# Shaping a nanobody against a DUF4168 protein

The starting design is a nanobody that rests its CDR2 and CDR3 loops against the helices of its target, a DUF4168 domain-containing protein from Flavobacteriales. All structures and effects on binding here are a prediction model's presumably reasonable guesses, and none is measured.

Target sequence: MKKLFLTLTLALASTALFAQIPSMNSMGIDPGKQTDMLMEQLASKIDMSDEQVAKMTDIHNEFFKAADKIVESGTMEQMNKLMGEKDSKVQSLLSKEDFIKYKEVTKQSTGALLDKMRKKSKE

Starting nanobody, numbered sequentially rather than by an antibody scheme: DVQLVESGGGVVQPGGSLRLSCVASGYSISGYAMGWYRQAPGKEREKVAHIFTQGDTKYADSAKGRFTISRDESKNTVYLQMNSLRPEDTAAYYCRAYRYSLQEDYWGQGTLVTVSS

The predicted pose of the binder on its target:
């Protein structure tokens, strides 16, 4: 009844190819919400198995939690390292083609985190 | 506990319409991706339609143009409007609620749709 893992495949046709979520104010407020938003965006573009979805979710739950801490009190070097480690884990889970899509999907959120780090270093 | 209760199934002729409802209790559906799945006898369960937390929808090729998923958060309900029904749409239809970050996965009991001439 519980813990049956959801498999949402890209085989479903999307009705809104260009409909993207308006930018959230403060993208790092809730790591769980950030993971939910990212995984939904990925599910629209990548066919992932139940196992891939579970592992991708775990990776991004950990990433957004750590990223929030680094934005609060860390350095740009720490953020770049965290992003590289996250990308390495994701790359090992996805095909080459799907990893390219992953990088495209995450481009805006990555930029937003880096912009937060730059803004905070000037304060 | 999250509970999902489907209703609205029945017997219709080809070309007919049905509207399925899935009422959630225990939690607000606003935090969950919601979906409809179906399973015909002897077949694997397949995805039919999905509505994401931000309102985007996605349909199986077999449903696109004929089925519409929607939600009404004030009634904590998800709908599947099924138009132009065909015999191959005959199946048990299941509502699903899912939240990625918590890996919560809830299913309804199913409602039967039979399309026969």
């Amino acid at each position: 009844m519980k813990k049956l893992f959801l498999t949402l495949t890209l085989a479903l046709a999307s009705t809104a190819l260009f409909a993207q979520i308006p930018s959230m104010n403060s993208m790092g407020i809730d790591p769980g919400k950030q993971t939910d938003m990212l995984m939904e965006q990925l599910a629209s573009k990548i066919d992932m198995s139940d196992e891939q979805v579970a592992k991708m979710t775990d990776i991004h739950n950990e990433f957004f939690k750590a990223a929030d801490k680094i934005v609060e009190s860390g350095t740009m070097e720490q953020m770049n390292k965290l992003m590289g480690e996250k990308d390495s884990k994701v790359q090992s889970l996805l095909s080459k083609e799907d990893f390219i899509k992953y990088k495209e999907v995450t481009k805006q959120s990555t930029g937003a985190l880096l912009d937060k780090m730059r803004k905070k270093s000037k304060e | 506990d999250v509970q999902l209760v489907e209703s609205g199934g029945g017997v219709v002729q080809p070309g007919g319409s049905l509207r399925l409802s899935c009422v959630a209790s225990g939690y607000s559906i606003s935090g969950y991706a919601m979906g409809w799945y179906r399973q015909a006898p002897g077949k694997e369960r397949e995805k039919v339609a999905h509505i994401f937390t931000q309102g985007d929808t996605k349909y199986a090729d077999s449903a696109k143009g004929r089925f519409t998923i929607s939600r009404d958060e004030s009634k904590n309900t998800v709908y599947l409007q099924m138009n132009s029904l065909r015999p191959e749409d005959t199946a048990a239809y299941y509502c699903r609620a899912y939240r990625y970050s918590l890996q919560e996965d809830y299913w309804g009991q199913g409602t039967l749709v039979t399309v026969s001439s």

In CDR3, Y100 lies against target M39, E40 and V53, while S101 hydrogen bonds to target D36 and N61. In CDR2, F52 and T53 meet target E40. Several other binder residues, including K47, R96 and Y98, touch the target's N-terminal stretch. Each mutant is built on the best design so far, called the template, and compared with it.

1. What do F52I, Y98M and Y100R do together? They remove three aromatic rings, which touch target E40, L6 and the M39/E40/V53 patch, respectively. Computed binding goes down sharply, and the model finds no reliable placement for the mutant. Lost ring packing is a plausible cause, though the three effects cannot be separated.

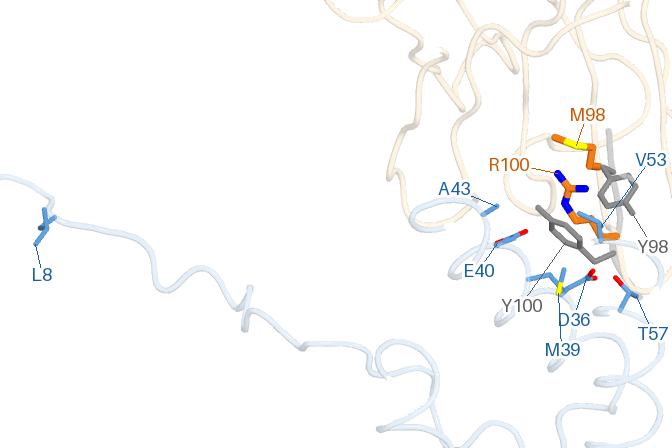
Y100R and Y98M near target L8, M39, E40 and V53, with old side chains gray, new ones orange and target residues blue. Dashes in these pictures mark polar contacts in a single prediction; the description keeps to bonds found in a majority of the models.

2. How does the pair Y59D and R99K fare? Binder Y59 has no lasting target contact, while R99 forms a salt bridge with target D36. The mutant is expected to be a weaker binder, and its position is uncertain. Lysine preserves the positive charge, so suspicion falls more on Y59D, which may disturb the support for CDR2.

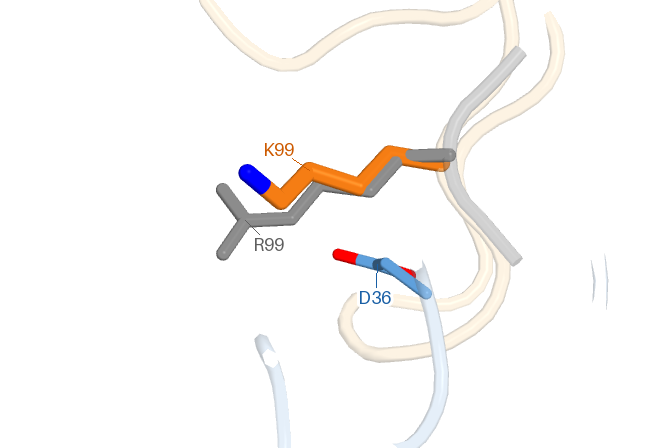
R99K beside target D36, overlaid on the template's pose.

3. What happens with Y100N alone? The tyrosine lies on target M39, E40 and V53, and its backbone hydrogen bonds to D36. By the model, this mutant is far less likely to bind. No dependable pose emerges, probably because a small polar amide cannot cover the largely nonpolar surface under the ring.

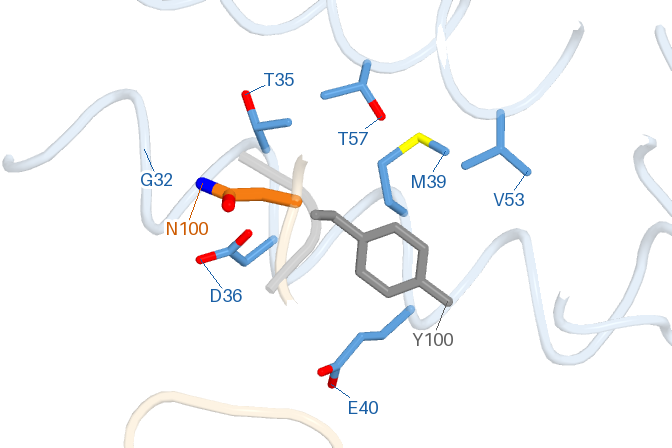
Y100N overlaid on the template's pose, near target D36, M39, E40 and V53.

4. What follows from A33R and Q103I? In CDR1, A33 only grazes target E40, while Q103 in CDR3 rests on target T57 and hydrogen bonds to D58. The modelled interaction gets weaker, leaving no trustworthy contacts to inspect. Isoleucine cannot make a side-chain hydrogen bond, and arginine may be too long for the alanine's space despite the nearby acid.

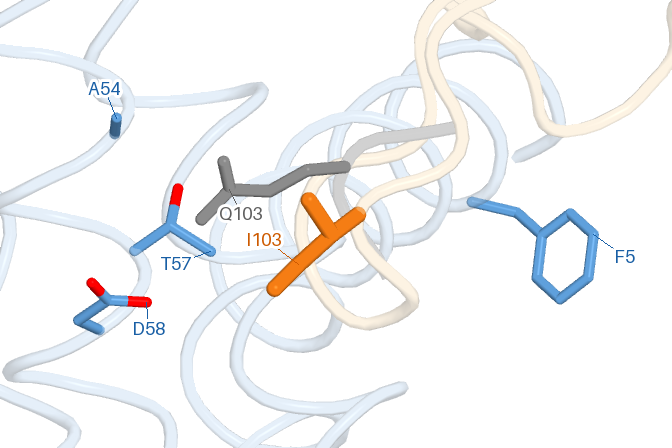
Q103I with target A54, T57 and D58.

5. What is the effect of F52N? This CDR2 phenylalanine leans on target E40. The mutation is predicted to be harmful, and the binder's placement becomes unclear. The ring probably covers the nonpolar stem of the glutamate, which the smaller, polar asparagine would do poorly.

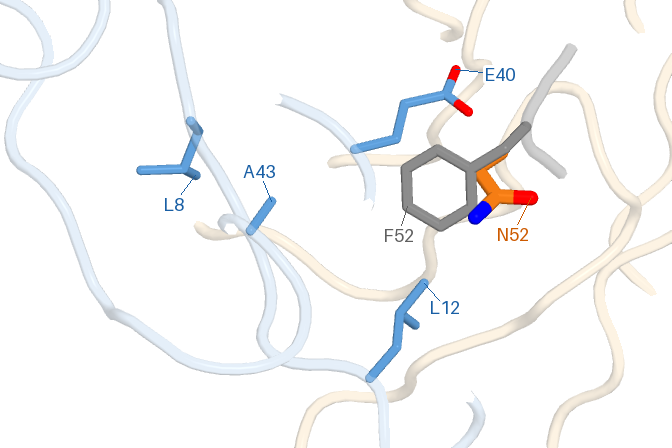
F52N near target L8, L12, E40 and A43.

6. How do G31K and Y100F change things? G31 in CDR1 makes no consistent contact, and Y100 occupies the target's M39/E40/V53 patch. Computed binding goes up, and this mutant becomes the template. The pose shifts: F100 keeps the patch and adds target A43, though its backbone bond to D36 drops out for now. Binder K47 now bonds to the backbone of target M48, and binder R96 forms a salt bridge with target D50. Since K31 gains no steady partner, removing the hydroxyl near nonpolar residues is the likelier cause, but neither mutation is tested alone.

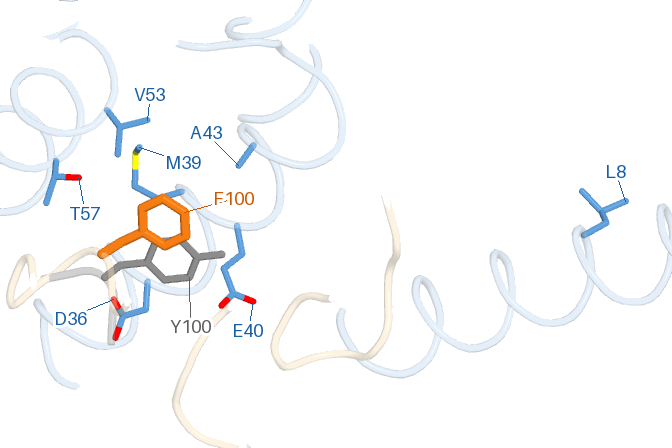
Y100F among target M39, E40, A43 and V53.

7. What comes of D56E, R96W and F100W? Binder D56 brushes target S44, R96 pairs with target D50, and F100 covers the patch around target M39. The mutant is expected to be a much weaker binder, and the model cannot place it reliably. Tryptophan at 96 cannot form the salt bridge, and at 100 its double ring may be too large.

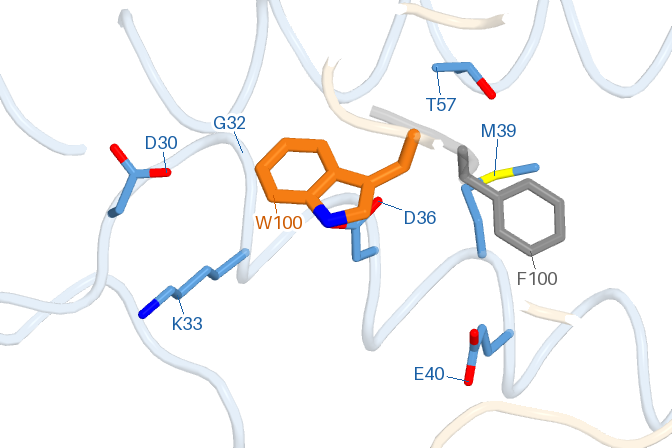
F100W overlaid on the template's pose, near target D36, M39 and E40.

8. What does R99K do by itself? In this template, the arginine only skims target D36. The mutation is predicted to be helpful and is carried forward. K99 forms a salt bridge with D36, although binder S101 loses a hydrogen bond to the backbone of target G32. The shorter side chain may fit this spacing better. That points toward Y59D as the problem in mutant 2, with the caution that the template differs.

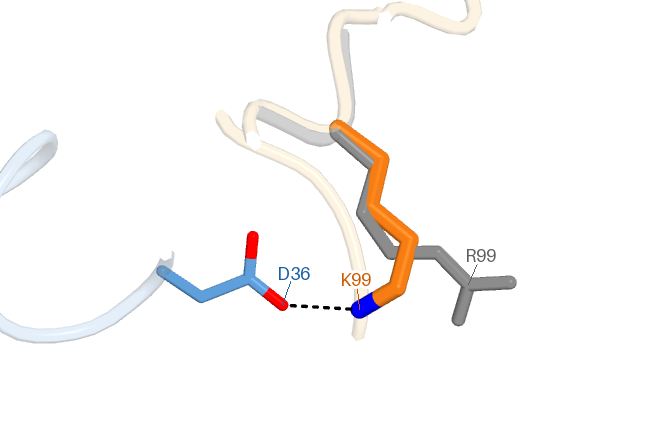
R99K beside target D36.

9. How does the binder respond to A33V, D56N, T57R and Y98Q? A33 and D56 lightly touch target E40 and S44, respectively, binder T57 has no regular partner, and Y98 now rests on target V53. The modelled interaction gets stronger, so all four enter the template. V33 packs against E40, N56 still grazes S44, and neither R57 nor Q98 holds a contact. Binder K58 and S101 gain hydrogen bonds to the backbones of target I46 and G32, while Q103 stops packing against target A54. Valine may fill a small gap, but its share of the gain is unknown.

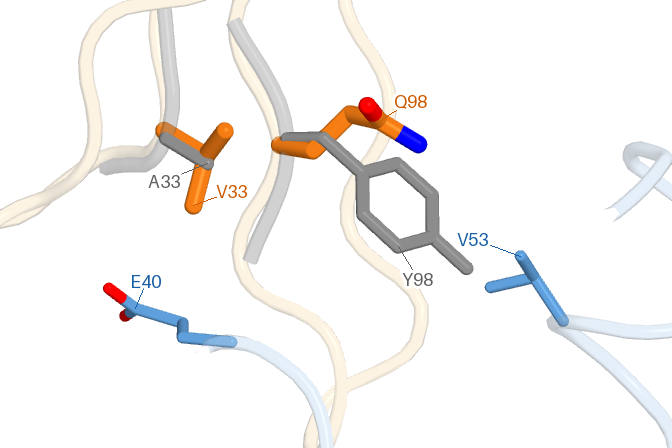
A33V and Y98Q with target E40 and V53.

10. What about F52V, F100Y and S101T? F52 now spans target E40, A43 and S44, and F100 covers its patch with the backbone bond to D36 restored. S101 fits against target G32 and T35 and bonds to G32, D36 and N61. Computed binding falls steeply, with no settled pose. Valine offers less packing surface, threonine's extra methyl may crowd the serine's site, and tyrosine brings back the hydroxyl removed earlier.

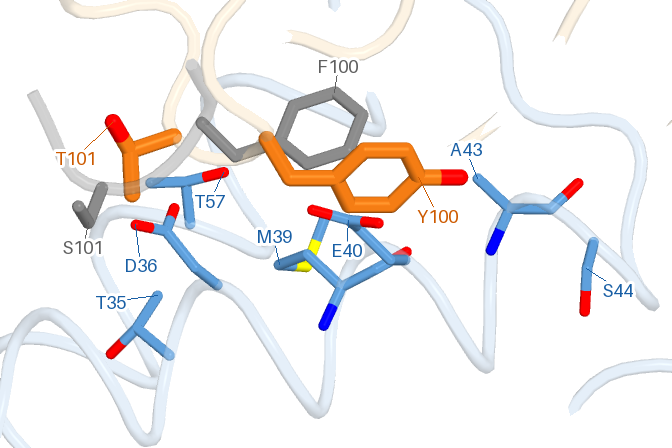
S101T and F100Y overlaid on the template's pose, near target T35, D36, M39 and E40.

11. Where do F52W, N56K, F100H and Q103W lead? Both phenylalanines lie on the target helix carrying E40, N56 brushes target S44, and Q103 meets target T57 and D58. This mutant is far less likely to bind, by the model, and its contacts are unresolved. Two tryptophans may overfill the interface, while histidine is a smaller, more polar cover for target M39 and V53.

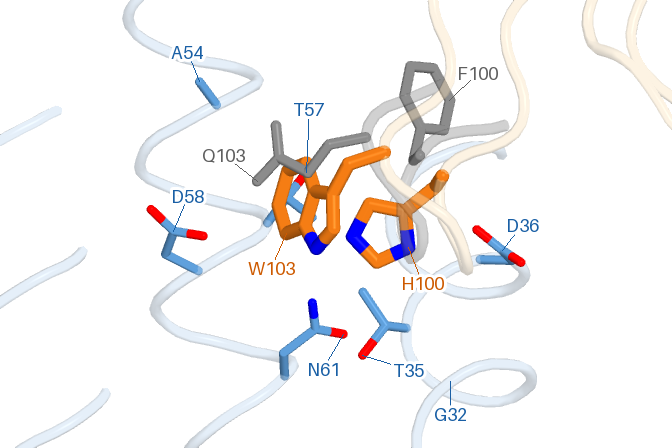
F100H and Q103W overlaid on the template's pose, near target D36, T57, D58 and N61.

12. What results from R57T, K99I and E104L? Binder R57 and E104 have no stable contacts, and K99 by now only grazes target D36. The mutant is expected to be a stronger binder and becomes the template. I99 also just grazes D36, T57 and L104 find no steady partners, and binder K58 loses its bonds to the backbones of target A43 and I46. The contacts do not explain the gain, which might come from a change in CDR3's preferred shape.

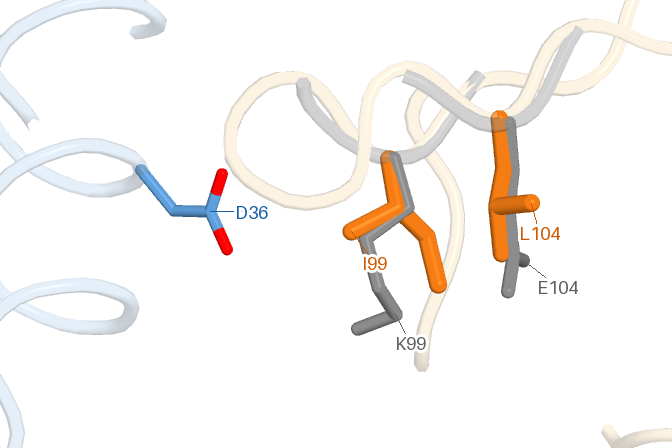
K99I and E104L with target D36, the previous binder overlaid on the new pose.

13. Do I29V and D105S alter the picture? Neither I29 in CDR1 nor D105 in CDR3 keeps a target contact in this template. The pair is predicted to be harmless but no real help, so the template stays. The pose shifts and binder Q103 packs against target A54 again. Both new residues remain without steady partners, which may explain the tolerance.

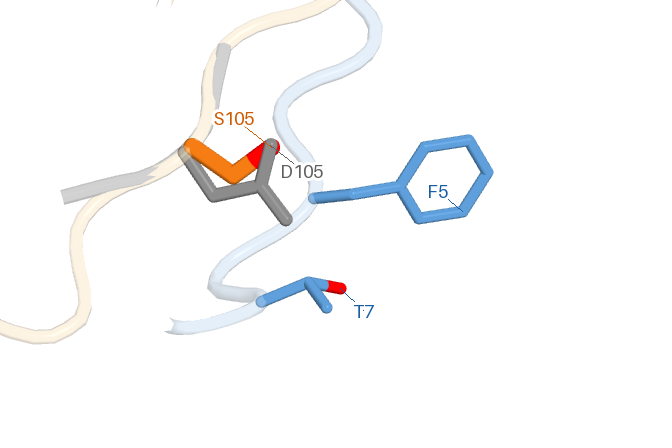
D105S with target F5 and T7, the template overlaid on the new pose.

14. How do V33F, N56P, R96Y and F100L play out? V33 sits against target E40, N56 skims S44, R96 pairs with D50, and F100 covers M39, E40, A43 and V53. The modelled interaction gets much weaker, and no clear pose remains. Losing both the salt bridge and the flat ring at 100 could account for this, as could crowding at 33 or proline's constraint on CDR2.

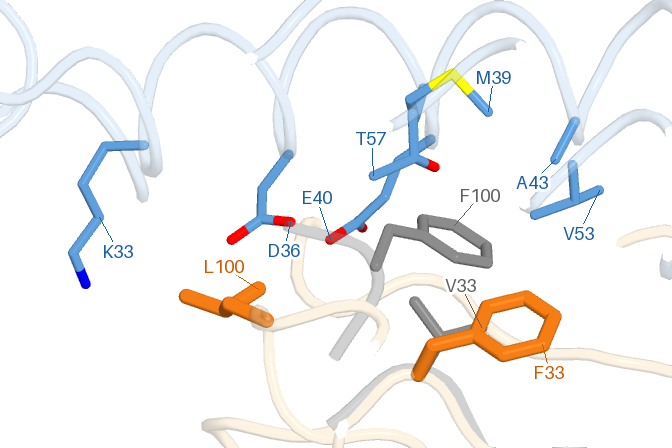
F100L and V33F overlaid on the template's pose, near target M39, E40, A43 and V53.

15. What do Q54L and L102K bring? Q54 in CDR2 has only a glancing contact with target E40, and L102 in CDR3 has none that persists. Computed binding stays about level, and the template is kept. L54 still only brushes E40 and K102 gains no partner, suggesting that these side chains contribute little to the interface.

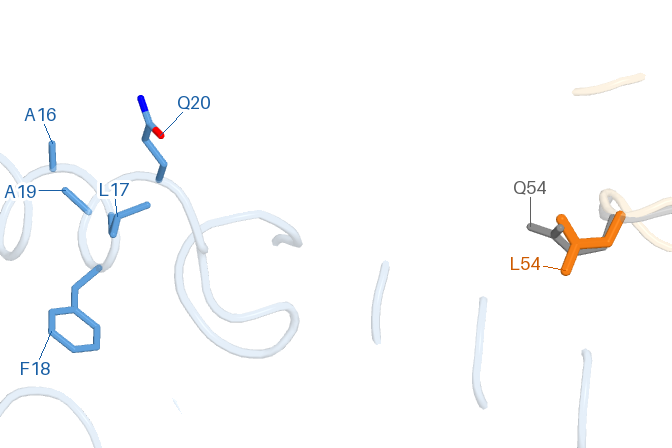
Q54L with target A16, L17, F18, A19 and Q20.

16. What happens with T53Y, Q54I and I99S? T53 packs against target E40 and bonds to it through both backbone and side chain, while Q54 and I99 just reach target E40 and D36. The combination is predicted to be very harmful, and the binder has no reliable placement. Because positions 54 and 99 accept other changes, the leading suspect is a bulky tyrosine disrupting the close fit to E40.

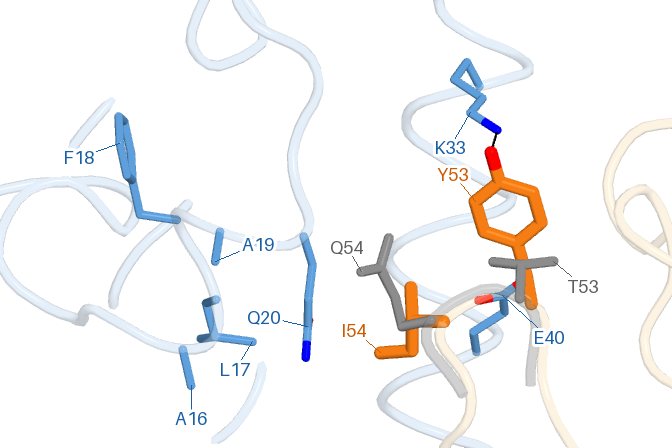
T53Y and Q54I with target residues including F18, K33 and E40.

17. How does a mutant with T53S, N56L, F100D and S101G fare? T53 grips target E40, N56 grazes S44, F100 covers the M39 patch, and S101 bonds to G32, D36 and N61. By the model, it is much less likely to bind, and its pose is uncertain. Aspartate puts a negative charge near target D36 and E40, which probably repel it, while glycine removes a bonding hydroxyl and may loosen the loop.

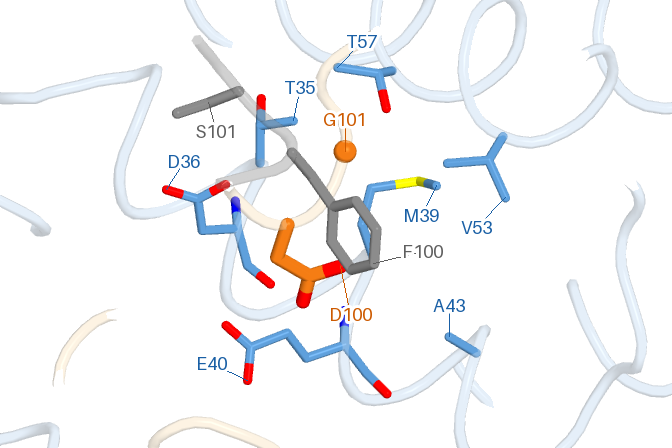
F100D and S101G overlaid on the template's pose, near target T35, D36, M39 and E40.

18. What does F100Q do on its own? The ring contacts target M39, E40, A43 and V53, and the backbone bonds to D36. Computed binding goes far down, with no dependable pose. As with asparagine in mutant 3, a polar amide appears unable to replace the aromatic surface.

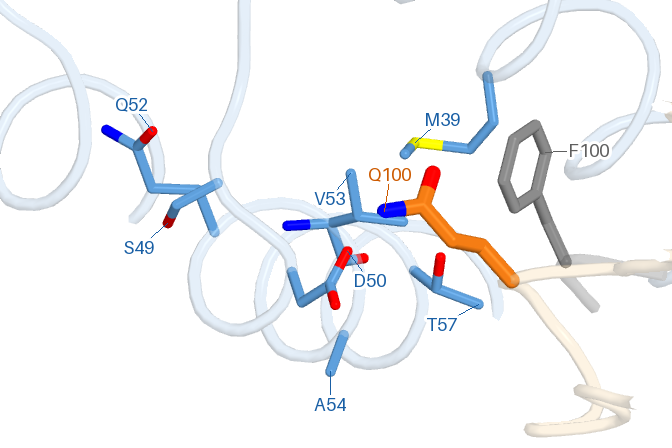
F100Q with target M39, D50, V53 and T57.

The best design overall is mutant 12, which is expected to be a much stronger binder than the start and has a confidently predicted interface. It carries G31K, A33V, D56N, Y98Q, R99I, Y100F and E104L.

Final sequence: DVQLVESGGGVVQPGGSLRLSCVASGYSISKYVMGWYRQAPGKEREKVAHIFTQGNTKYADSAKGRFTISRDESKNTVYLQMNSLRPEDTAAYYCRAQIFSLQLDYWGQGTLVTVSS

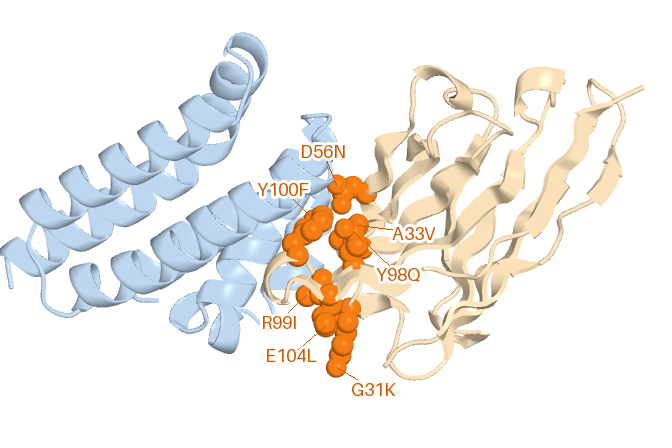
The whole final complex, with the target pale blue, the binder pale orange and side chains that differ from the start as orange spheres.

The predictions favor a binder that lays phenylalanine at position 100 over target M39, E40, A43 and V53, with a second phenylalanine at 52 across E40, A43 and S44. Small hydroxyl-bearing residues flank these rings: T53 bonds to target E40, and S101 to target G32, D36 and N61. The favored design also has a compact valine at 33 against target E40, a positive R96 facing target D50, and a polar Q103 reaching target D58. Binder K47 and K58 add contacts with target M48 and S44. Single mutations support the roles of 52 and 100, while the other roles are inferred from contacts and combined mutations.

The predictions argue most clearly against replacing either ring with a polar side chain. With less certainty, they also disfavor a charge at 100, losing the arginine at 96, an acid at 59, and added bulk at 33, 53, 101 or 103. Binder positions 29, 54, 102 and 105 appear to leave more room for variation.